How does a small helical protein grip a surface where hydrophobic side chains lie among lysines, arginines and glutamates? Covering nonpolar groups is generally favorable, but a charge stripped of water needs a partner in return. This is the problem posed by a helical site on ribose 5-phosphate isomerase from Clostridium.

The target sequence: MIDRYYKIIELLCTYYDIDINQSKDFLRSRENKYMFLLLMKKYDCVKKEELMNILKAKSSRSINYNVKKAEEKFLINKEFRDKYLYVEEEIEKML

The starting binder, a 64-residue minibinder: DDERSNEIMELAKELVAEYSKDLSPEAQAAADKFNRALDEYQNGKGVSASEVFDRLRKFLRAVR

Backbone model:
């Protein structure tokens, strides 16, 4: 599970052309945070308390709220949806 | 919250409807599974929101 987490992070860093050592700064972007949350929910690779630590969230309700925002963006924004579906497809190849 | 979850599921239903023209048999089967999962979710029959989204993603792949 934690091994799967790091594989997903590595793929995200490659996709967004960012240094893996700066992956936490990546999550400060709203779009990037939403992409991350959708992937973590699908692959269930990190416990919610660890998600709170990674995202510096004050509560599980904050995580739930941002997951709902990410789902909304997926449903209404074709560009974001296509990016997610592409990334999900690449992750499936390496699992 | 429940109000936001309902809004999100209505958006998902609208998205599936948008792509539901001249479906292949595979895509039609995926659409049927999505609609069934959504109905069960909305009626509290043990289907999770995650399962509805899994069915949505499978449908979207089938219409590509």
């Amino acid at each position: 599970m934690i091994d799967r987490y790091y594989k997903i992070i590595e793929l995200l860093c490659t996709y967004y052309d960012i240094d893996i050592n700066q992956s936490k700064d990546f999550l400060r972007s709203r779009e990037n945070k939403y992409m991350f949350l959708l992937l973590m929910k699908k692959y269930d690779c990190v416990k919610k308390e660890e998600l709170m630590n990674i995202l510096k969230a004050k509560s599980s309700r904050s995580i739930n709220y941002n997951v709902k925002k990410a789902e909304e963006k997926f449903l209404i924004n074709k560009e974001f949806r296509d990016k997610y579906l592409y990334v999900e497809e690449e992750i499936e190849k390496m699992l | 919250d429940d109000e936001r979850s309902n809004e999100i599921m209505e958006l998902a239903k609208e998205l599936v409807a948008e792509y539901s023209k001249d479906l292949s048999p595979e895509a039609q089967a995926a659409a049927d599974k999505f609609n069934r999962a959504l109905d069960e979710y909305q009626n509290g029959k043990g289907v999770s929101a995650s399962e509805v989204f899994d069915r949505l993603r499978k449908f979207l792949r089938a219409v590509r």

All structures and binding effects here come from computation, and none has been measured. Each mutant is made from, and compared with, the best design so far, called the incumbent.

We begin with Leu11Arg in the binder's helix 1, where the leucine rests against the target's Leu75 and Ile76. The mutant ranks lower than the starting design. Arg11 finds no lasting partner, and the binder's Phe53 also loses hold of Leu75. A charged group is probably a poor cover for these aliphatic side chains, and Leu11 stays.

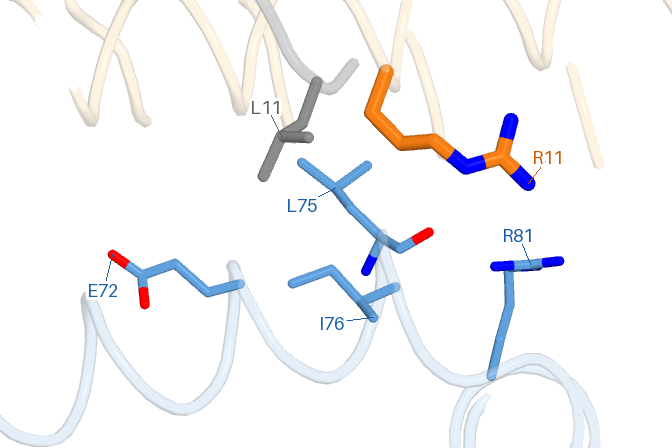
Leu11Arg, with the old side chain in gray, the new one in orange, and the target's Glu72, Leu75, Ile76 and Arg81 in blue. Only one of the repeated predictions is pictured each time, with dashes for its possible hydrogen bonds; only those that persist from model to model count as bonds in the text.

Further along helix 1, Tyr19Glu replaces a ring that only grazes the target's Lys78 and Arg81. This mutation is expected to help, and the mutant becomes the incumbent. Glu19 makes no persistent contact, so the gain may reflect longer-range attraction to those two positive charges.

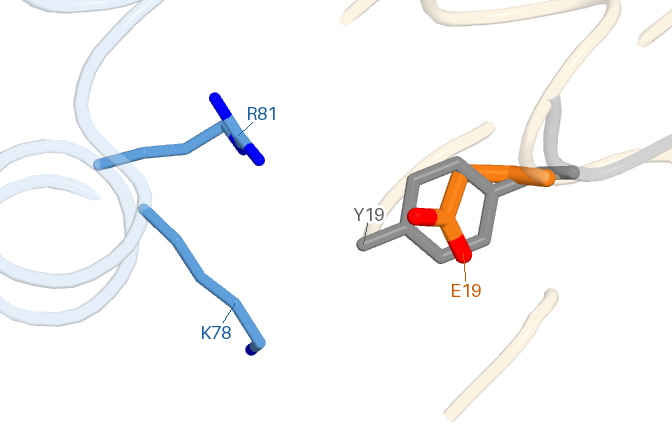
Tyr19Glu beside the target's Lys78 and Arg81.

Phe53Ala removes a ring from helix 3 that lies against the target's Glu71 and Leu75. The mutant is predicted to bind far more weakly, and is discarded. The calculation can no longer place the binder reliably, suggesting that the ring is an anchor for which a methyl group cannot substitute.

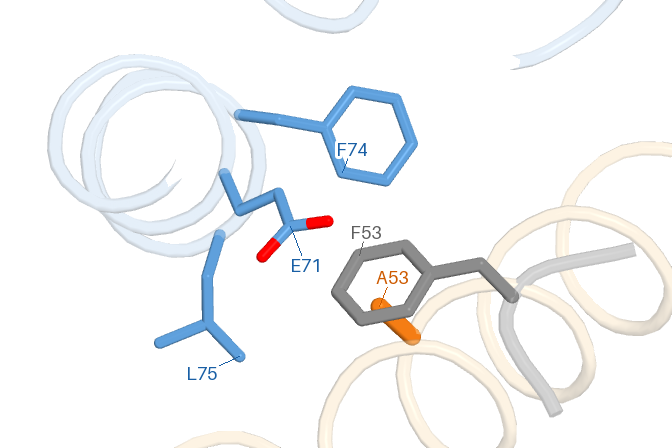
Phe53Ala with the target's Glu71, Phe74 and Leu75.

Asn35Tyr alters helix 2, at a position with no regular contact with the target. It scores far below the incumbent. Tyr35 does not engage the target either, although the binder's Arg4 and Phe53 lose their packing against the target's Lys68 and Leu75, respectively. An indirect effect on the helical bundle is possible, but the contacts do not explain so large a drop.

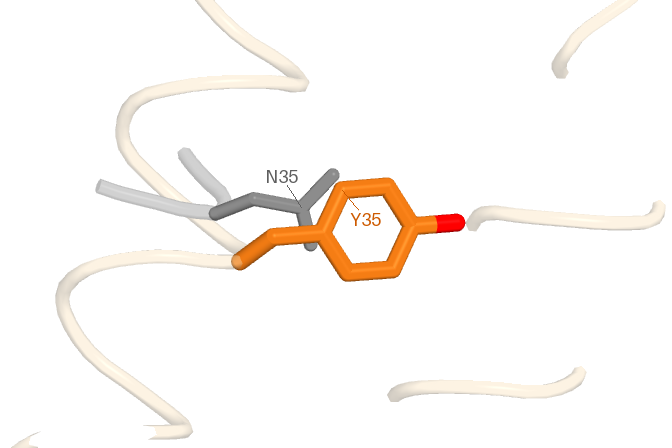
Asn35Tyr, with no target residue near enough to be drawn.

In helix 3, Leu60Glu puts a carboxylate where leucine touches the target's Phe74 and Leu85. The calculation disfavors it. Glu60 keeps Leu85 and trades Phe74 for Arg81 without forming a salt bridge, while the binder's Leu11 loses both its partners. Nonpolar packing seems to be worth more here than a nearby opposite charge.

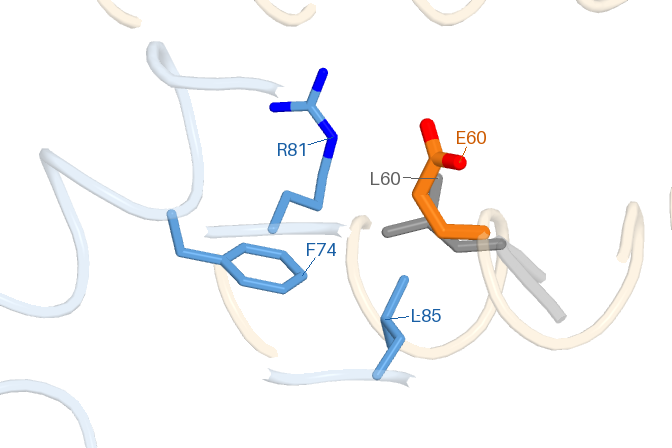
Leu60Glu among the target's Phe74, Arg81 and Leu85.

Ala12His+Leu56Ile changes two helices at once: Ala12 in helix 1 touches the target's Leu75, and Leu56 in helix 3 touches its Phe74. The pair ranks far lower. No dependable docked structure emerges. Histidine may crowd a space suited to alanine, or β-branched isoleucine may fit the helix poorly, but the two effects cannot be separated.

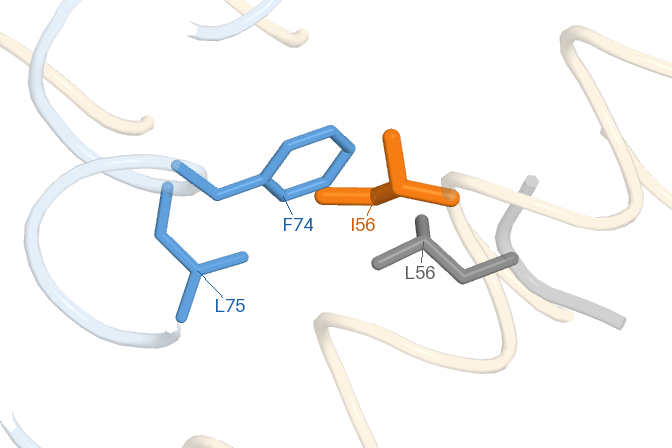
Leu56Ile near the target's Phe74 and Leu75.

Ile8Leu moves a methyl branch on a helix 1 side chain that meets the target's Glu71, Glu72 and Leu75. The ranking is essentially unchanged, so the incumbent keeps Ile8. Leucine reaches the same residues, which suggests that either aliphatic shape will serve.

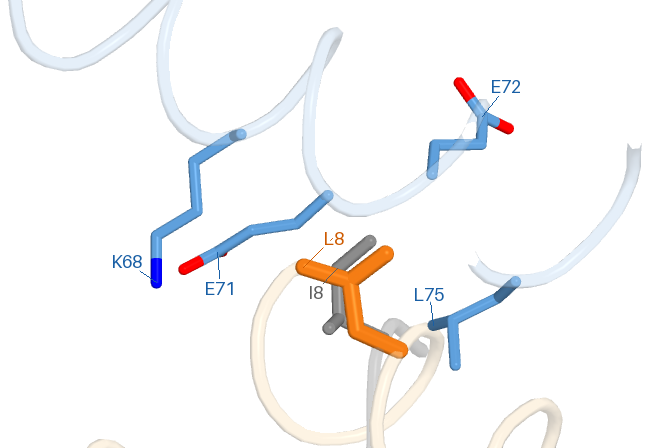
Ile8Leu with the target's Lys68, Glu71, Glu72 and Leu75.

Now consider Arg4Glu+Leu56Met. Arg4, early in helix 1, forms a salt bridge with the target's Glu72, leans on Lys68 and sits near the like charge of Lys69, while Leu56 touches the target's Phe74. Together the mutations are expected to hurt, and neither is kept. Glu4 disengages, and Met56 lies against the target's Leu75 and Arg81 instead of Phe74. The broken salt bridge is a plausible cause, though methionine may share the blame.

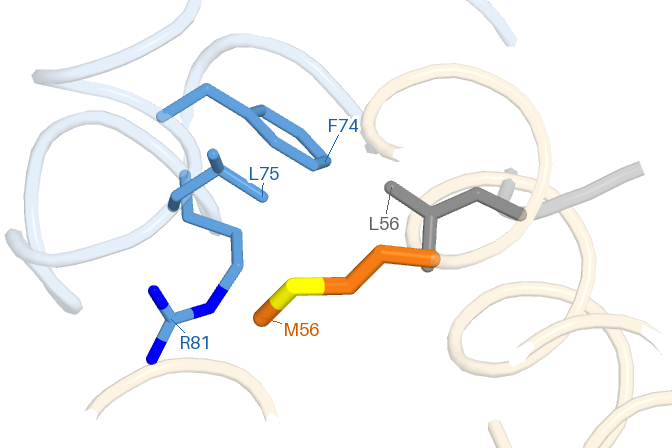
Leu56Met beside the target's Phe74, Leu75 and Arg81.

Phe53Asn+Arg57Trp removes one aromatic side chain from helix 3 and adds another a turn later. Phe53 covers the target's Glu71 and Leu75; Arg57 lies along its Tyr84 and Leu85, near Lys42, and pairs with Glu88. This mutant is strongly disfavored by the calculation. Its position on the target is uncertain. Losing Phe53 could suffice, as it does with alanine, so we learn little about tryptophan.

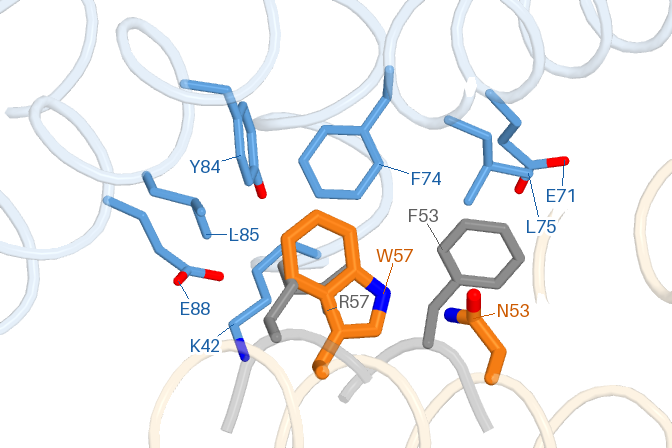
Phe53Asn+Arg57Trp with target residues including Glu71, Leu75, Tyr84 and Glu88.

Leu11Met+Asp54Ser alters both the leucine on the target's Leu75 and Ile76 and a helix 3 aspartate that pairs with the target's Lys42. The mutant scores about level with the incumbent, which remains in place. Met11 preserves both hydrophobic contacts, unlike arginine earlier, while Ser54 gives up the salt bridge. Unless the effects cancel, that bridge appears to contribute little.

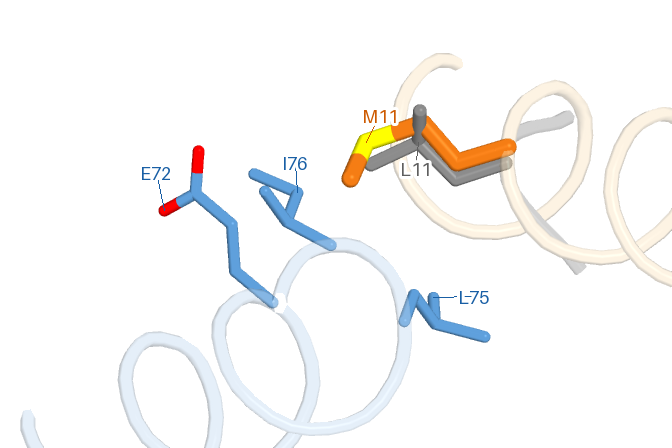
Leu11Met with the target's Glu72, Leu75 and Ile76.

In Ala12Ser+Arg61Ala, the alanine on the target's Leu75 acquires a hydroxyl, and helix 3 loses an arginine that pairs with the target's Glu88 and touches Glu89. Predicted binding is much weaker. The model settles on no trustworthy arrangement. Burying a hydroxyl against leucine could be costly, as could removing the ion pair, and neither is tested alone.

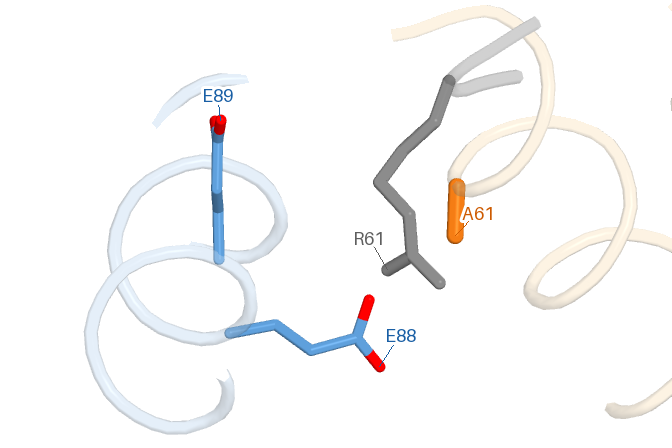
Arg61Ala near the target's Glu88 and Glu89.

Ala49Tyr+Ser50Asp changes neighbors in helix 3, where Ala49 has no stable partner and Ser50 just brushes the target's Lys41. The mutant ranks higher, and both mutations pass into the incumbent. Tyr49 lies against the target's Lys68 and Glu71 and hydrogen-bonds to the latter. Asp50 forms a salt bridge with Lys41, despite being close to the negative Glu71. Either or both may account for the gain, since each adds a complementary interaction where there was little before.

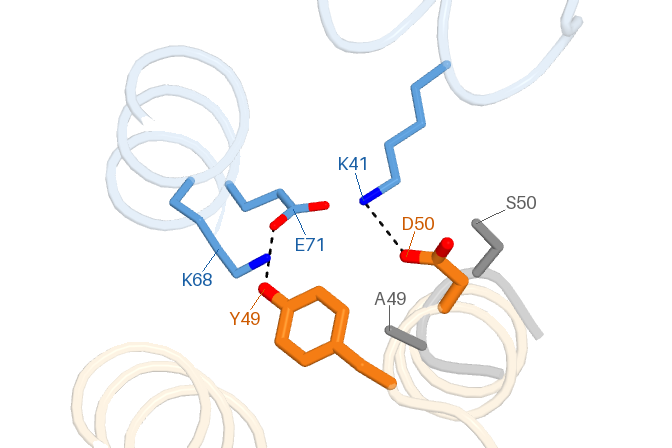
Ala49Tyr+Ser50Asp with the target's Lys41, Lys68 and Glu71.

Arg4Glu+Tyr49Val+Phe53Tyr involves the arginine paired with the target's Glu72, the tyrosine bonded to its Glu71, and the phenylalanine now spanning its Glu71, Phe74 and Leu75. The combination falls far below the incumbent. Glu4 and Val49 make no lasting contacts, and Tyr53 hydrogen-bonds to Glu71 but leaves Phe74 and Leu75. The new bond apparently cannot repay the combined losses, whose individual costs are unknown.

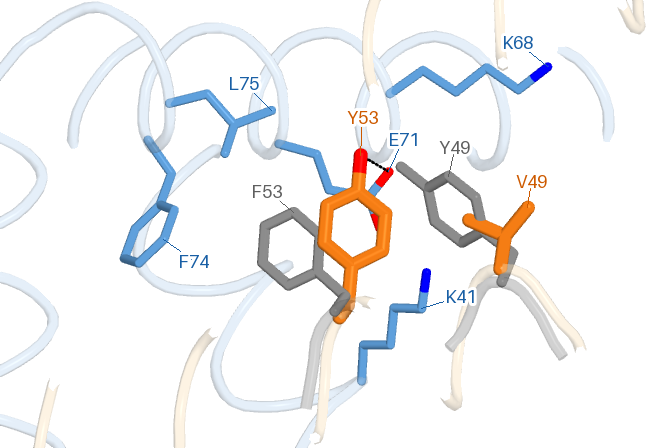
Tyr49Val+Phe53Tyr with the target's Lys41, Lys68, Glu71, Phe74 and Leu75.

Asp1Ser+Leu15Val+Leu60Met replaces the unengaged N-terminal residue, a helix 1 leucine on the target's Leu75 and Arg81, and the helix 3 leucine on its Phe74 and Leu85. The mutant is predicted to bind more tightly and takes over as incumbent. Ser1 remains free, Val15 retains Leu75, and Met60 touches Phe74 and Arg81. The binder's Glu19 now forms a salt bridge with Arg81 and its Leu56 settles onto Phe74 and Leu75, although its Ile8 and Phe53 lose Leu75. Repacking around Arg81 may explain the benefit, but no single mutation can be credited.

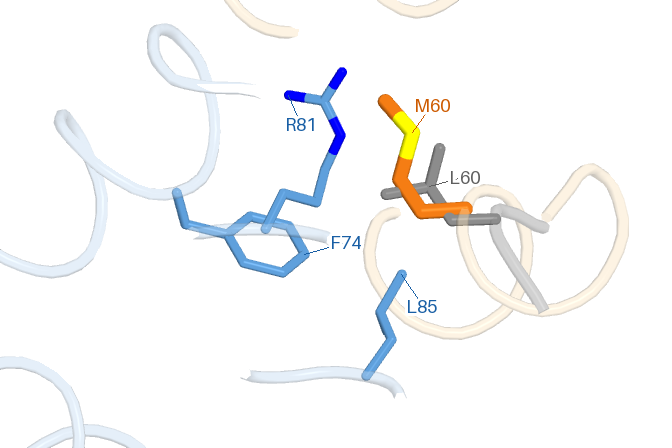
Leu60Met among the target's Phe74, Arg81 and Leu85.

Lys21His changes a binder loop residue that has no sustained contact with the target. The calculation shows no real preference, and lysine is retained. Histidine also stays out of the interface, which probably explains the indifference.

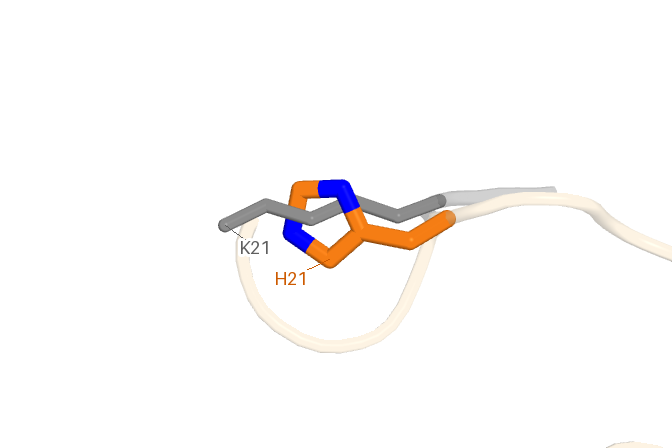
Lys21His, with no target residue within drawing range.

Phe53Leu+Arg57Thr+Arg61Val shortens side chains along one face of helix 3. Phe53 touches the target's Glu71 and Phe74, Arg57 its Phe74 and Tyr84, and Arg61 its Glu89, and both arginines pair with its Glu88. The mutant ranks far lower and is set aside. It cannot be docked with any certainty, plausibly because the ring and the salt bridges disappear together.

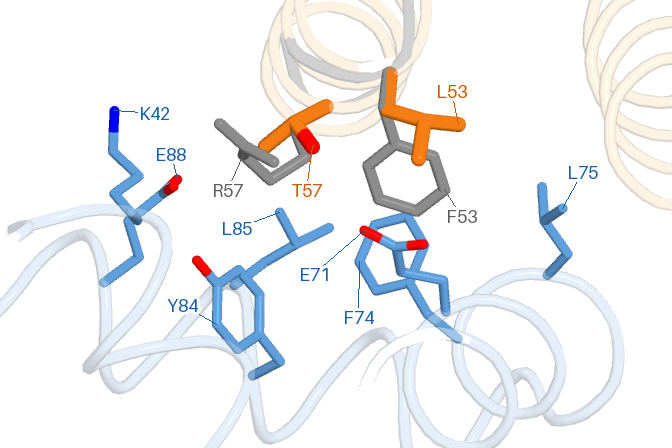
Phe53Leu+Arg57Thr laid onto the incumbent's pose, with target residues including Glu71, Phe74, Tyr84 and Glu88.

The best design overall is therefore Asp1Ser+Leu15Val+Tyr19Glu+Ala49Tyr+Ser50Asp+Leu60Met. It ranks far higher than the start, and its interface is predicted with confidence.

Its sequence: SDERSNEIMELAKEVVAEESKDLSPEAQAAADKFNRALDEYQNGKGVSYDEVFDRLRKFMRAVR

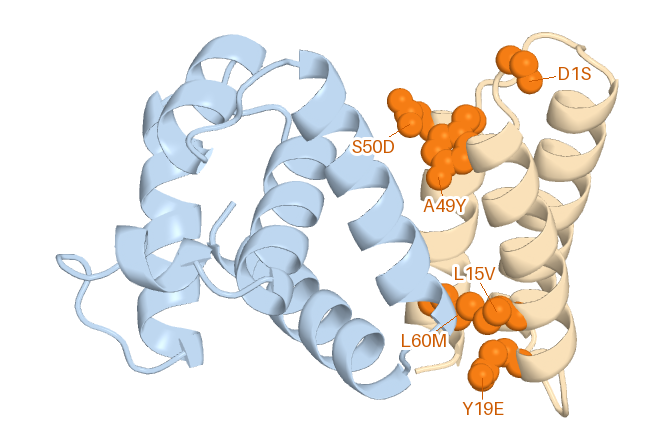
The final complex, with the target in pale blue, the binder in pale orange, and side chains that differ from the start as orange spheres.

What does this target want? The predictions favor a nonpolar cover over its Phe74, Leu75 and Ile76. The binder's Phe53 is the best-supported anchor, since every mutant lacking it ranks far lower, although only alanine is tested alone. Around it, the calculation accepts isoleucine or leucine at binder position 8 and leucine or methionine at 11, and the best design completes the patch with Ala12, Val15, Leu56 and Met60.

At the rim, the favored design matches polar groups: the binder's Arg4 with the target's Glu72, Glu19 with Arg81, Tyr49 with Glu71, Asp50 with Lys41, Arg57 and Arg61 with Glu88, and Arg64 with Glu89. The predictions argue against charge at binder positions 11 and 60, against losing the ring at 53, and against tyrosine at 35, even though it lies outside the interface. More tentatively, because the evidence comes from combined mutations, they favor keeping position 12 small and nonpolar and leaving the arginines at 4, 57 and 61 in place.